Scientist: The target is ferrous iron transport protein A from Sphaerisporangium: MEYTVKVRRGVDAEAWGMRIGIRRFTGGDGPRAVLLGVRAAGAAEPEAFLLGPGESAEAGGRVLVVREIAAEHVLVASEGEPWPGAGTEPPA

The starting minibinder is: SALAALDEDFVRRVRRRLLEALKRGRSITNVIYEAFVELVEEYGYSKEEARRLLEAFLETFAKDLSEEERRRVMENLEVVVDFMESQ

Predicted complex (target, then binder):
Amino acid sequence: MEYTVKVRRGVDAEAWGMRIGIRRFTGGDGPRAVLLGVRAAGAAEPEAFLLGPGESAEAGGRVLVVREIAAEHVLVASEGEPWPGAGTEPPA
Amino acid sequence: SALAALDEDFVRRVRRRLLEALKRGRSITNVIYEAFVELVEEYGYSKEEARRLLEAFLETFAKDLSEEERRRVMENLEVVVDFMESQ
Repeated sequence: MEYTVKVRRGVDAEAWGMRIGIRRFTGGDGPRAVLLGVRAAGAAEPEAFLLGPGESAEAGGRVLVVREIAAEHVLVASEGEPWPGAGTEPPA
Repeated sequence: SALAALDEDFVRRVRRRLLEALKRGRSITNVIYEAFVELVEEYGYSKEEARRLLEAFLETFAKDLSEEERRRVMENLEVVVDFMESQ
């Protein structure tokens, strides 16, 4: 089952055993994209992916999809529950 | 040609990653972004040179793709260029 996590600008989210953050957005009036930073548990280095709406990347043995890019957050989706205790969102 | 100026290993790696992304539905934008960054930061090209080299490469890569796929690939280059120029 696909779950969606809201990742806010300036606040890393923890989900699916990963730390997920926004490094940058595209500026101006051009197509929207986000530089998404991802660090899986135990990883020596974080990874970064430039993703537009509907695009996906593979990180931490799973697929992450950017479902929406808003002004101050993005919606990131993946298969499986993001946290123990399903349906509970982490605190900001 | 512009392609002859590019490192052979770089061309092989980027081509492979683009094909995998197209077949698996992964981000073409990210593949182009990483390639652009590599040309600038590792190979020492200016952003203008990297854009020109990648444009030529992508046009060649896309010659066997459908018109829609080619347009999508070239639009992704524009997203990357805009991103790199805005920063």

Colleague: Every structure and binding effect here is computed, not measured.

Scientist: The first candidate has N30→T and E68→A. Binder N30, in helix 2, lies against target F49 and hydrogen-bonds to L50's backbone; E68 makes no steady contact. Is the pair likely to make the binder stickier?

Colleague: No, likely less sticky. The binder cannot be reliably placed, and neither mutation can be blamed individually.

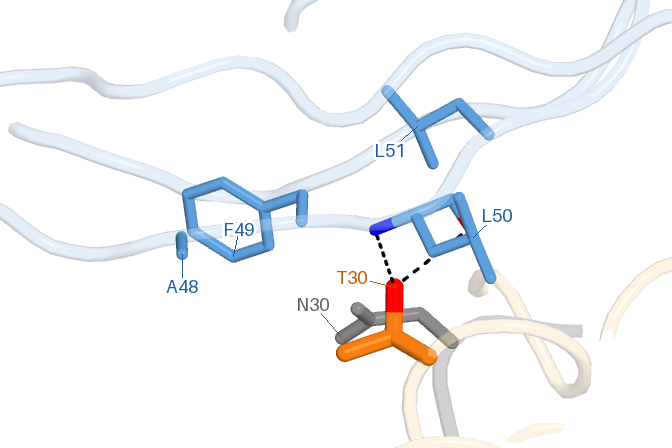
N30→T beside target F49 and L50, with the old side chain gray, the new one orange and target residues blue. Throughout, dashed lines are the polar contacts of just the one model drawn; some don't hold up in repeat predictions, and the text doesn't count them.

Scientist: Next come Y33→F and F83→M. Both original rings touch target L35 and L50, and F83, in helix 4, also meets target R24, F25 and T26. Hypothetically, is binding worse or better?

Colleague: Predicted worse, with an uncertain placement. Losing either the hydroxyl or the rigid ring might loosen this hydrophobic patch.

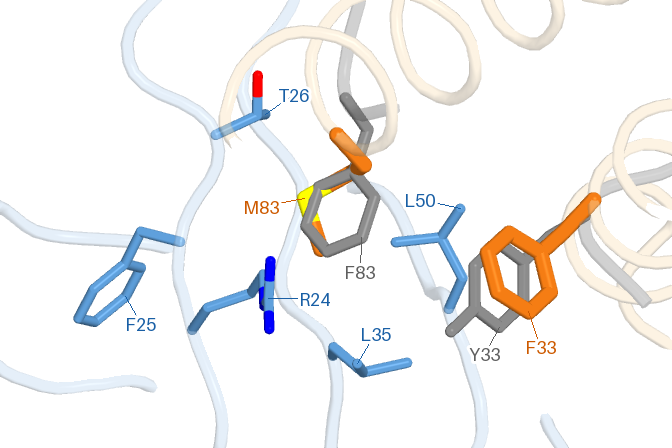
Y33→F and F83→M with target R24, F25, T26, L35 and L50.

Scientist: Binder loop residue S27 hydrogen-bonds to target E55 and the backbones of L50 and S56. Is S27→H a gain-of-affinity mutation?

Colleague: No, predicted affinity falls, and no dependable pose emerges. Histidine may be too bulky where serine fits against the strands.

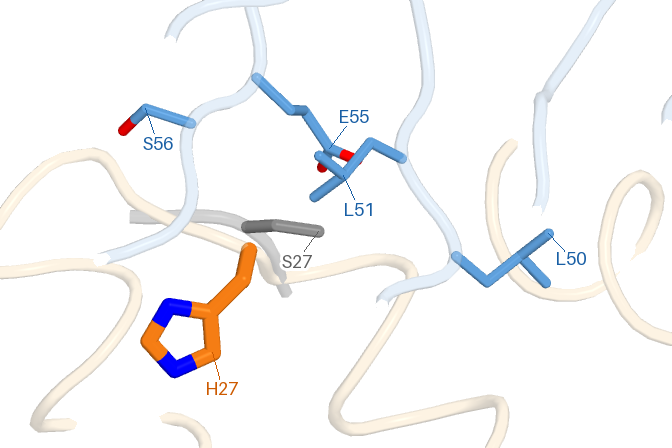
S27→H with target L50, E55 and S56.

Scientist: Is N30→Q, at that contact with target F49 and L50, likely to make it stickier?

Colleague: No, likely far less sticky, with no trustworthy pose. The extra methylene may push the amide past L50's backbone.

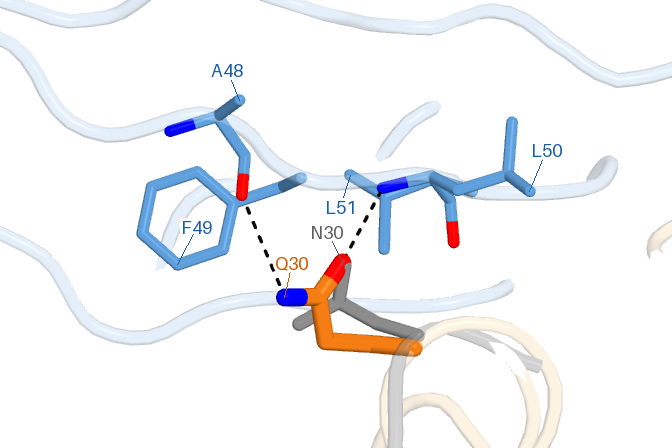
N30→Q with target F49 and L50.

Scientist: Binder T29 touches target L50 and hydrogen-bonds to E55, while terminal Q87 rests on target R24. Would T29→H with Q87→W bind worse or better?

Colleague: Far worse, in the prediction. Both add bulk, but the placement is too uncertain to explain the loss.

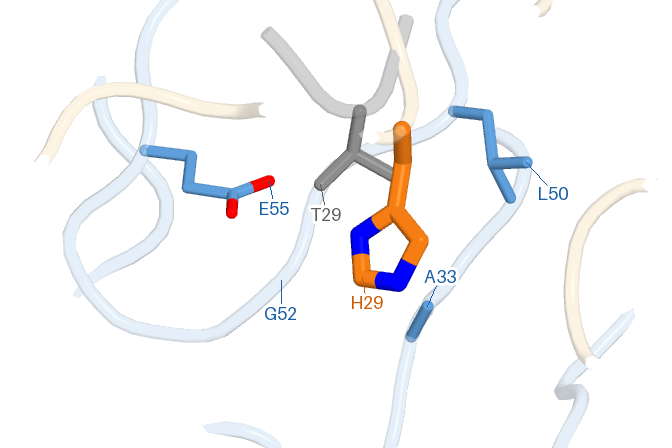
T29→H with target L50 and E55.

Scientist: Binder N76, in helix 4, only grazes target E55. Does N76→R gain affinity?

Colleague: Yes, predicted affinity improves greatly, making this the incumbent. R76 hydrogen-bonds to target R32's backbone. Binder V79 now touches R32 and D82 forms a salt bridge with it, though binder R24 loses its bridge to E58. Arginine's reach probably helps anchor helix 4.

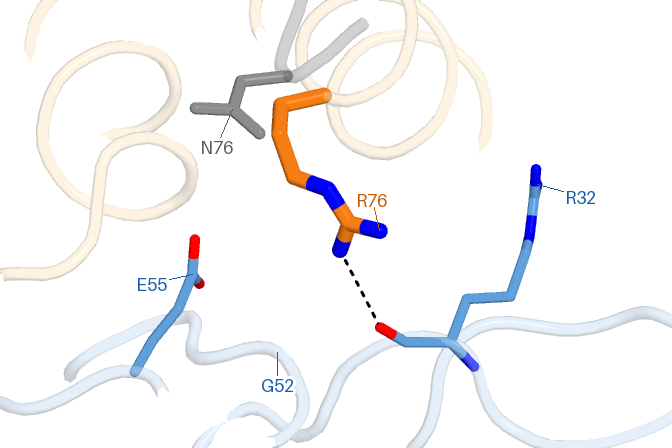
N76→R with target R32 and E55.

Scientist: Is D82→Y, replacing that salt bridge to target R32, likely to make it stickier?

Colleague: Yes, likely stickier, and it is carried forward. Y82 lies along target T26, G27, G30 and P31, hydrogen-bonding to both glycine backbones, while binder V79 shifts from R32 to P31. Glycines leave the backbone exposed, which plausibly suits a flat ring with a polar tip.

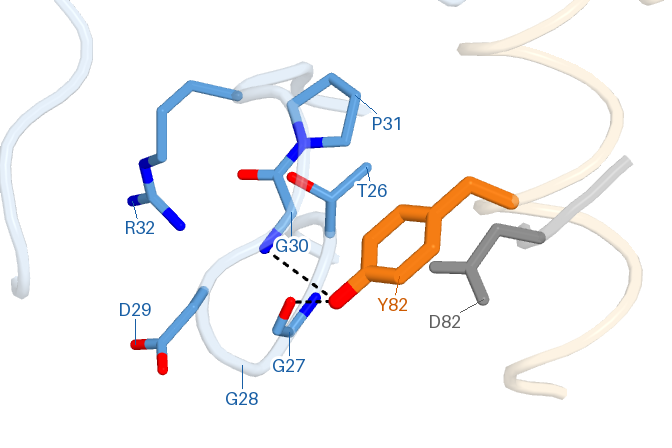
D82→Y with the target loop from T26 to R32.

Scientist: Binder E34, in helix 2, brushes target A48, and R72 has no steady partner. Would E34→R with R72→E be worse or better?

Colleague: Predicted better, so both join the incumbent. R34 forms a salt bridge with target E47, touches F49 and hydrogen-bonds to A48's backbone. E72 stays unengaged. That points toward R34, although the pair doesn't isolate it.

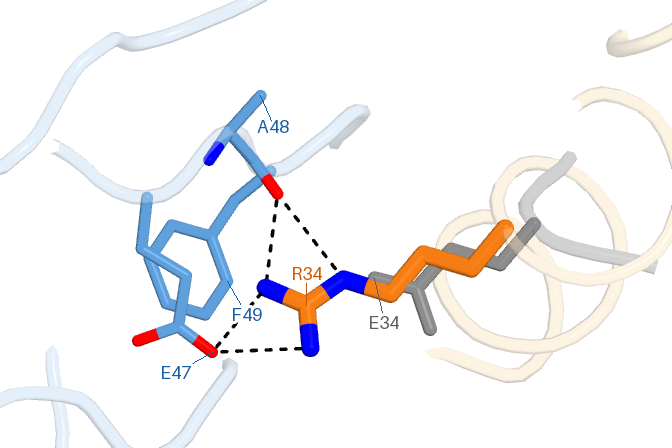
E34→R with target E47, A48 and F49.

Scientist: Binder I28 just skims target E55, as V80 does L50. Do I28→F and V80→Y gain affinity?

Colleague: No, predicted affinity drops sharply, and the pose is unreliable. The large rings might disturb the binder's own helix packing.

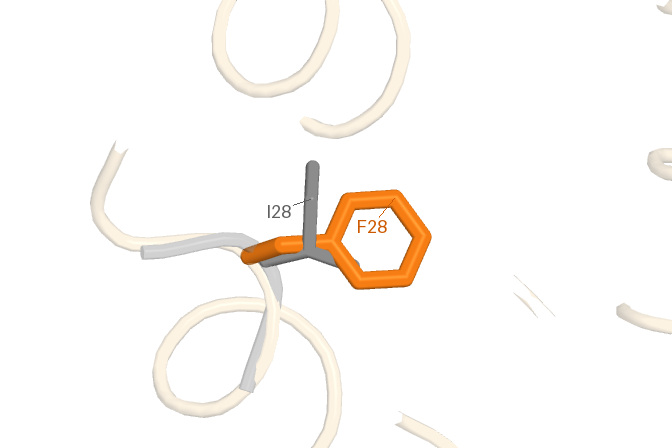
I28→F, with no target residue close enough to draw.

Scientist: Binder R26 touches target S56 and V63 and forms a salt bridge with E58; N30 still holds F49 and L50. Are R26→Y and N30→I likely to make it stickier?

Colleague: No, likely far less sticky. Y26 touches E58 and V63 without a salt bridge, and binder R24 loses one to E58 too. I30 meets F49, L51 and A57 but drops the hydrogen bonds to L50. Nonpolar contact apparently cannot replace those polar links.

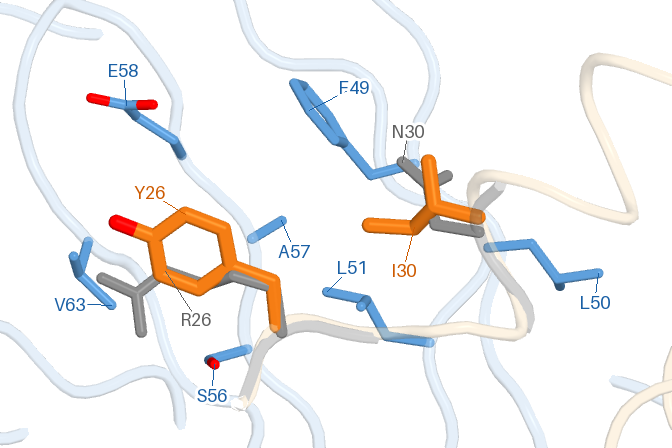
R26→Y and N30→I with target F49, L50, L51, A57, E58 and V63.

Scientist: What about T29→H, at target L50 and E55, with Y82→N, on the glycine-rich loop: worse or better?

Colleague: Predicted far worse. H29 still touches L50 and hydrogen-bonds to E55, but N82 has no steady contact, and binder R24 and R26 lose contacts as well. Removing the ring is a plausible cause, though H29 isn't cleared.

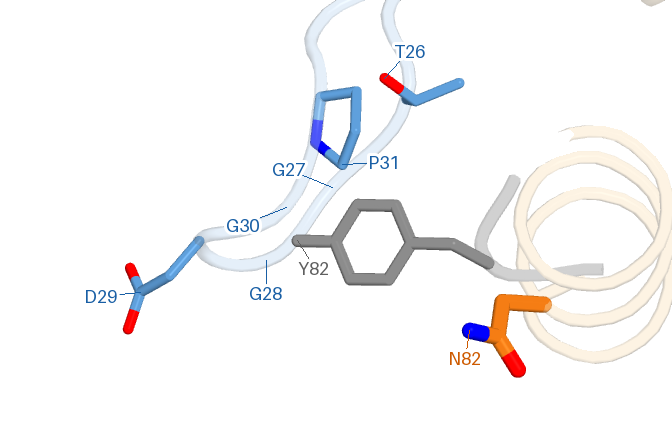
Y82→N with the target loop from T26 to P31.

Scientist: Binder R26 and R34 pair with target E58 and E47 respectively. Do R26→Q and R34→A gain affinity?

Colleague: No, they reduce predicted affinity. Q26 only grazes S56, E58 and V63, and A34 has no steady partner. Either arginine's lost reach or charge could be responsible.

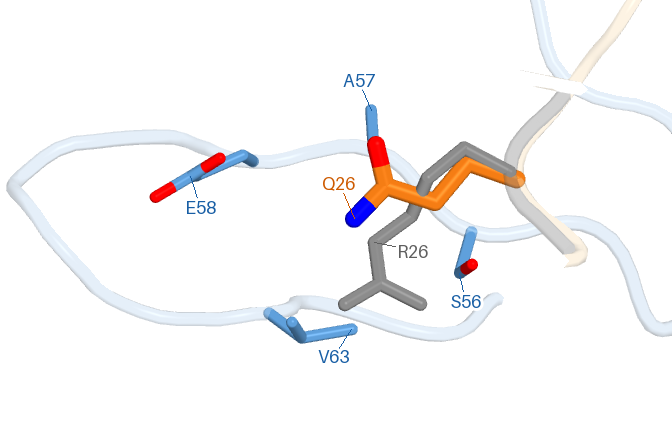
R26→Q with target S56, E58 and V63.

Scientist: Are R34→Q, at target E47, A48 and F49, and E72→Q, which has no steady contact, likely to make it stickier?

Colleague: No, likely about unchanged, so the incumbent stays. Q34 keeps just the hydrogen bond to A48's backbone, and Q72 remains unengaged. The E47 salt bridge seems dispensable, at least in this pairing.

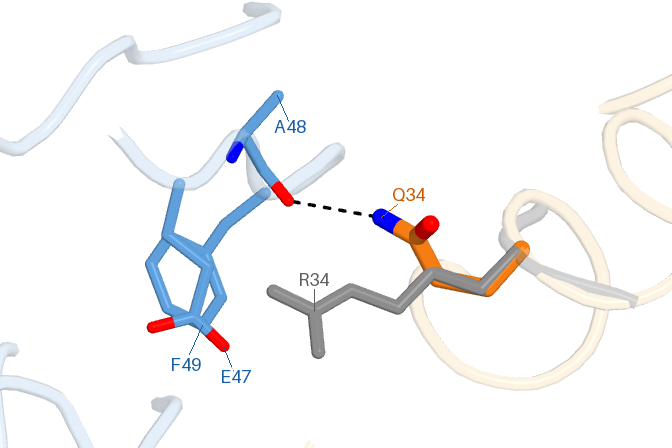
R34→Q with target E47, A48 and F49.

Scientist: Binder F83 spans target R24, F25, T26, L35 and L50, while S86 brushes R24, T26 and G27. Would F83→V with S86→D be worse or better?

Colleague: Far worse, as modelled. D86 gains a salt bridge with target R24, but V83 reaches only T26 and L50, and binder Y82 loses some contact with G27. Valine probably leaves the patch underfilled.

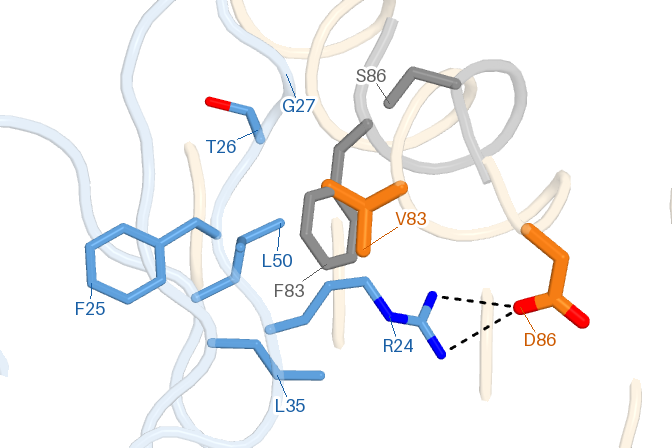
F83→V and S86→D with target R24, F25, T26, L35 and L50.

Scientist: Now N30→T, at target F49 and L50, comes with Y43→H, a helix 2 position without steady target contact. Is that a gain of affinity?

Colleague: Yes, predicted affinity improves, and both enter the incumbent. T30 preserves the F49 contact and L50 hydrogen bonds; H43 has no steady partner. Binder S27 gains a hydrogen bond to L50's backbone, and R76 rests against E55. Threonine's short polar side chain seems to fit, but the contacts don't assign credit. Its earlier loss came with a different companion mutation and background.

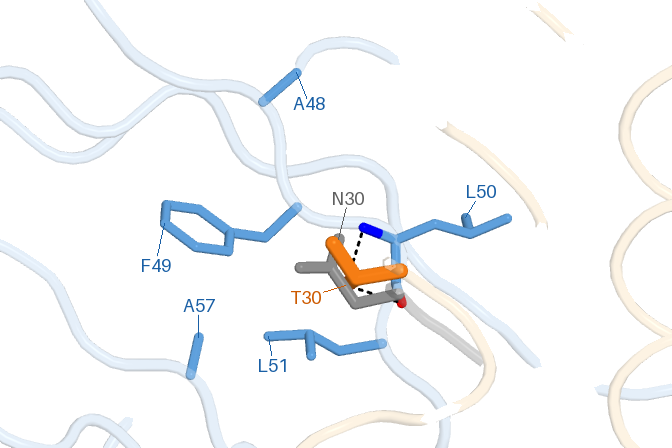
N30→T with target A48, F49, L50, L51 and A57.

Scientist: Binder R34 still engages target E47, A48 and F49. Is R34→E alone likely to make it stickier?

Colleague: No, likely less sticky. E34 merely skims A48. Unlike glutamine, glutamate cannot donate a hydrogen bond to that backbone, and E47 probably repels it.

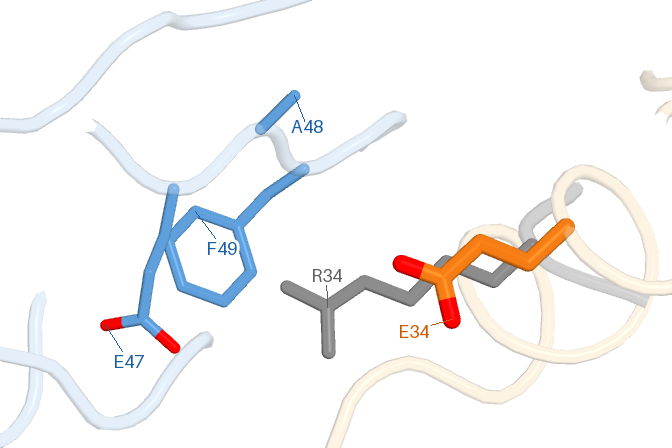
R34→E with target E47, A48 and F49.

Scientist: Would F83→L alone, in the patch running from target R24 to L35 and L50, be worse or better?

Colleague: Predicted worse. L83 keeps target R24, T26 and L50 but loses F25 and L35, and binder S27 loses its hydrogen bond to E55. The patch seems to need the ring's breadth.

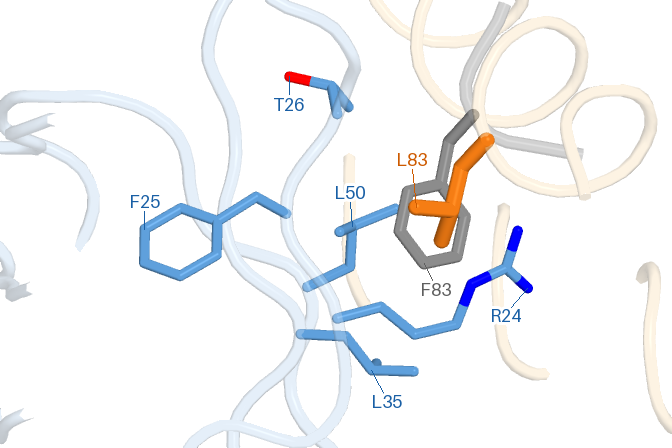
F83→L with target R24, F25, T26, L35 and L50.

Scientist: Which design is best overall?

Colleague: The incumbent carrying N30→T, E34→R, Y43→H, R72→E, N76→R and D82→Y, predicted to bind far better than the start, with a confidently modelled interface: SALAALDEDFVRRVRRRLLEALKRGRSITTVIYRAFVELVEEHGYSKEEARRLLEAFLETFAKDLSEEERREVMERLEVVVYFMESQ

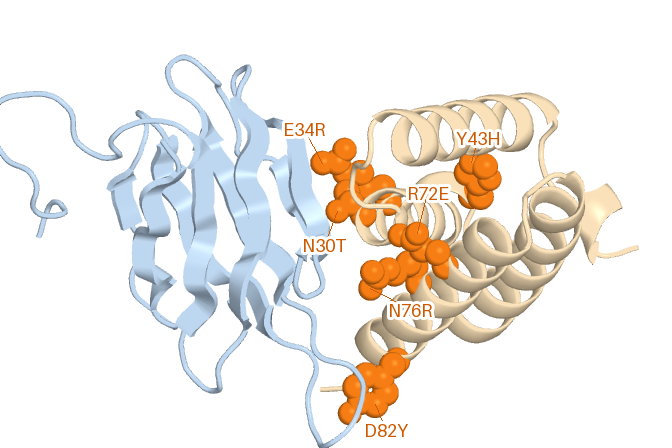
The final complex, with the target pale blue, the binder pale orange and side chains that differ from the start as orange spheres.

Scientist: What does this target want from a binder?

Colleague: The predictions favor small polar residues at binder 27, 29 and 30, hydrogen-bonding to target E55 and the backbones of L50 and S56. They favor aromatics alongside: F83 and Y33 over target L35 and L50, and Y82 on the glycine-rich loop. Arginines at binder 26, 34 and 76 pair with target E58, E47 and E55 in the final model, although glutamine appears tolerable at 34.

They disfavor larger side chains at binder 27 and 30, an acid at 34 and smaller ones at 83. Added bulk at 28, 29, 80 or 87, or removing the arginine at 26 or the ring at 82, also looks risky, though that evidence comes from paired mutations.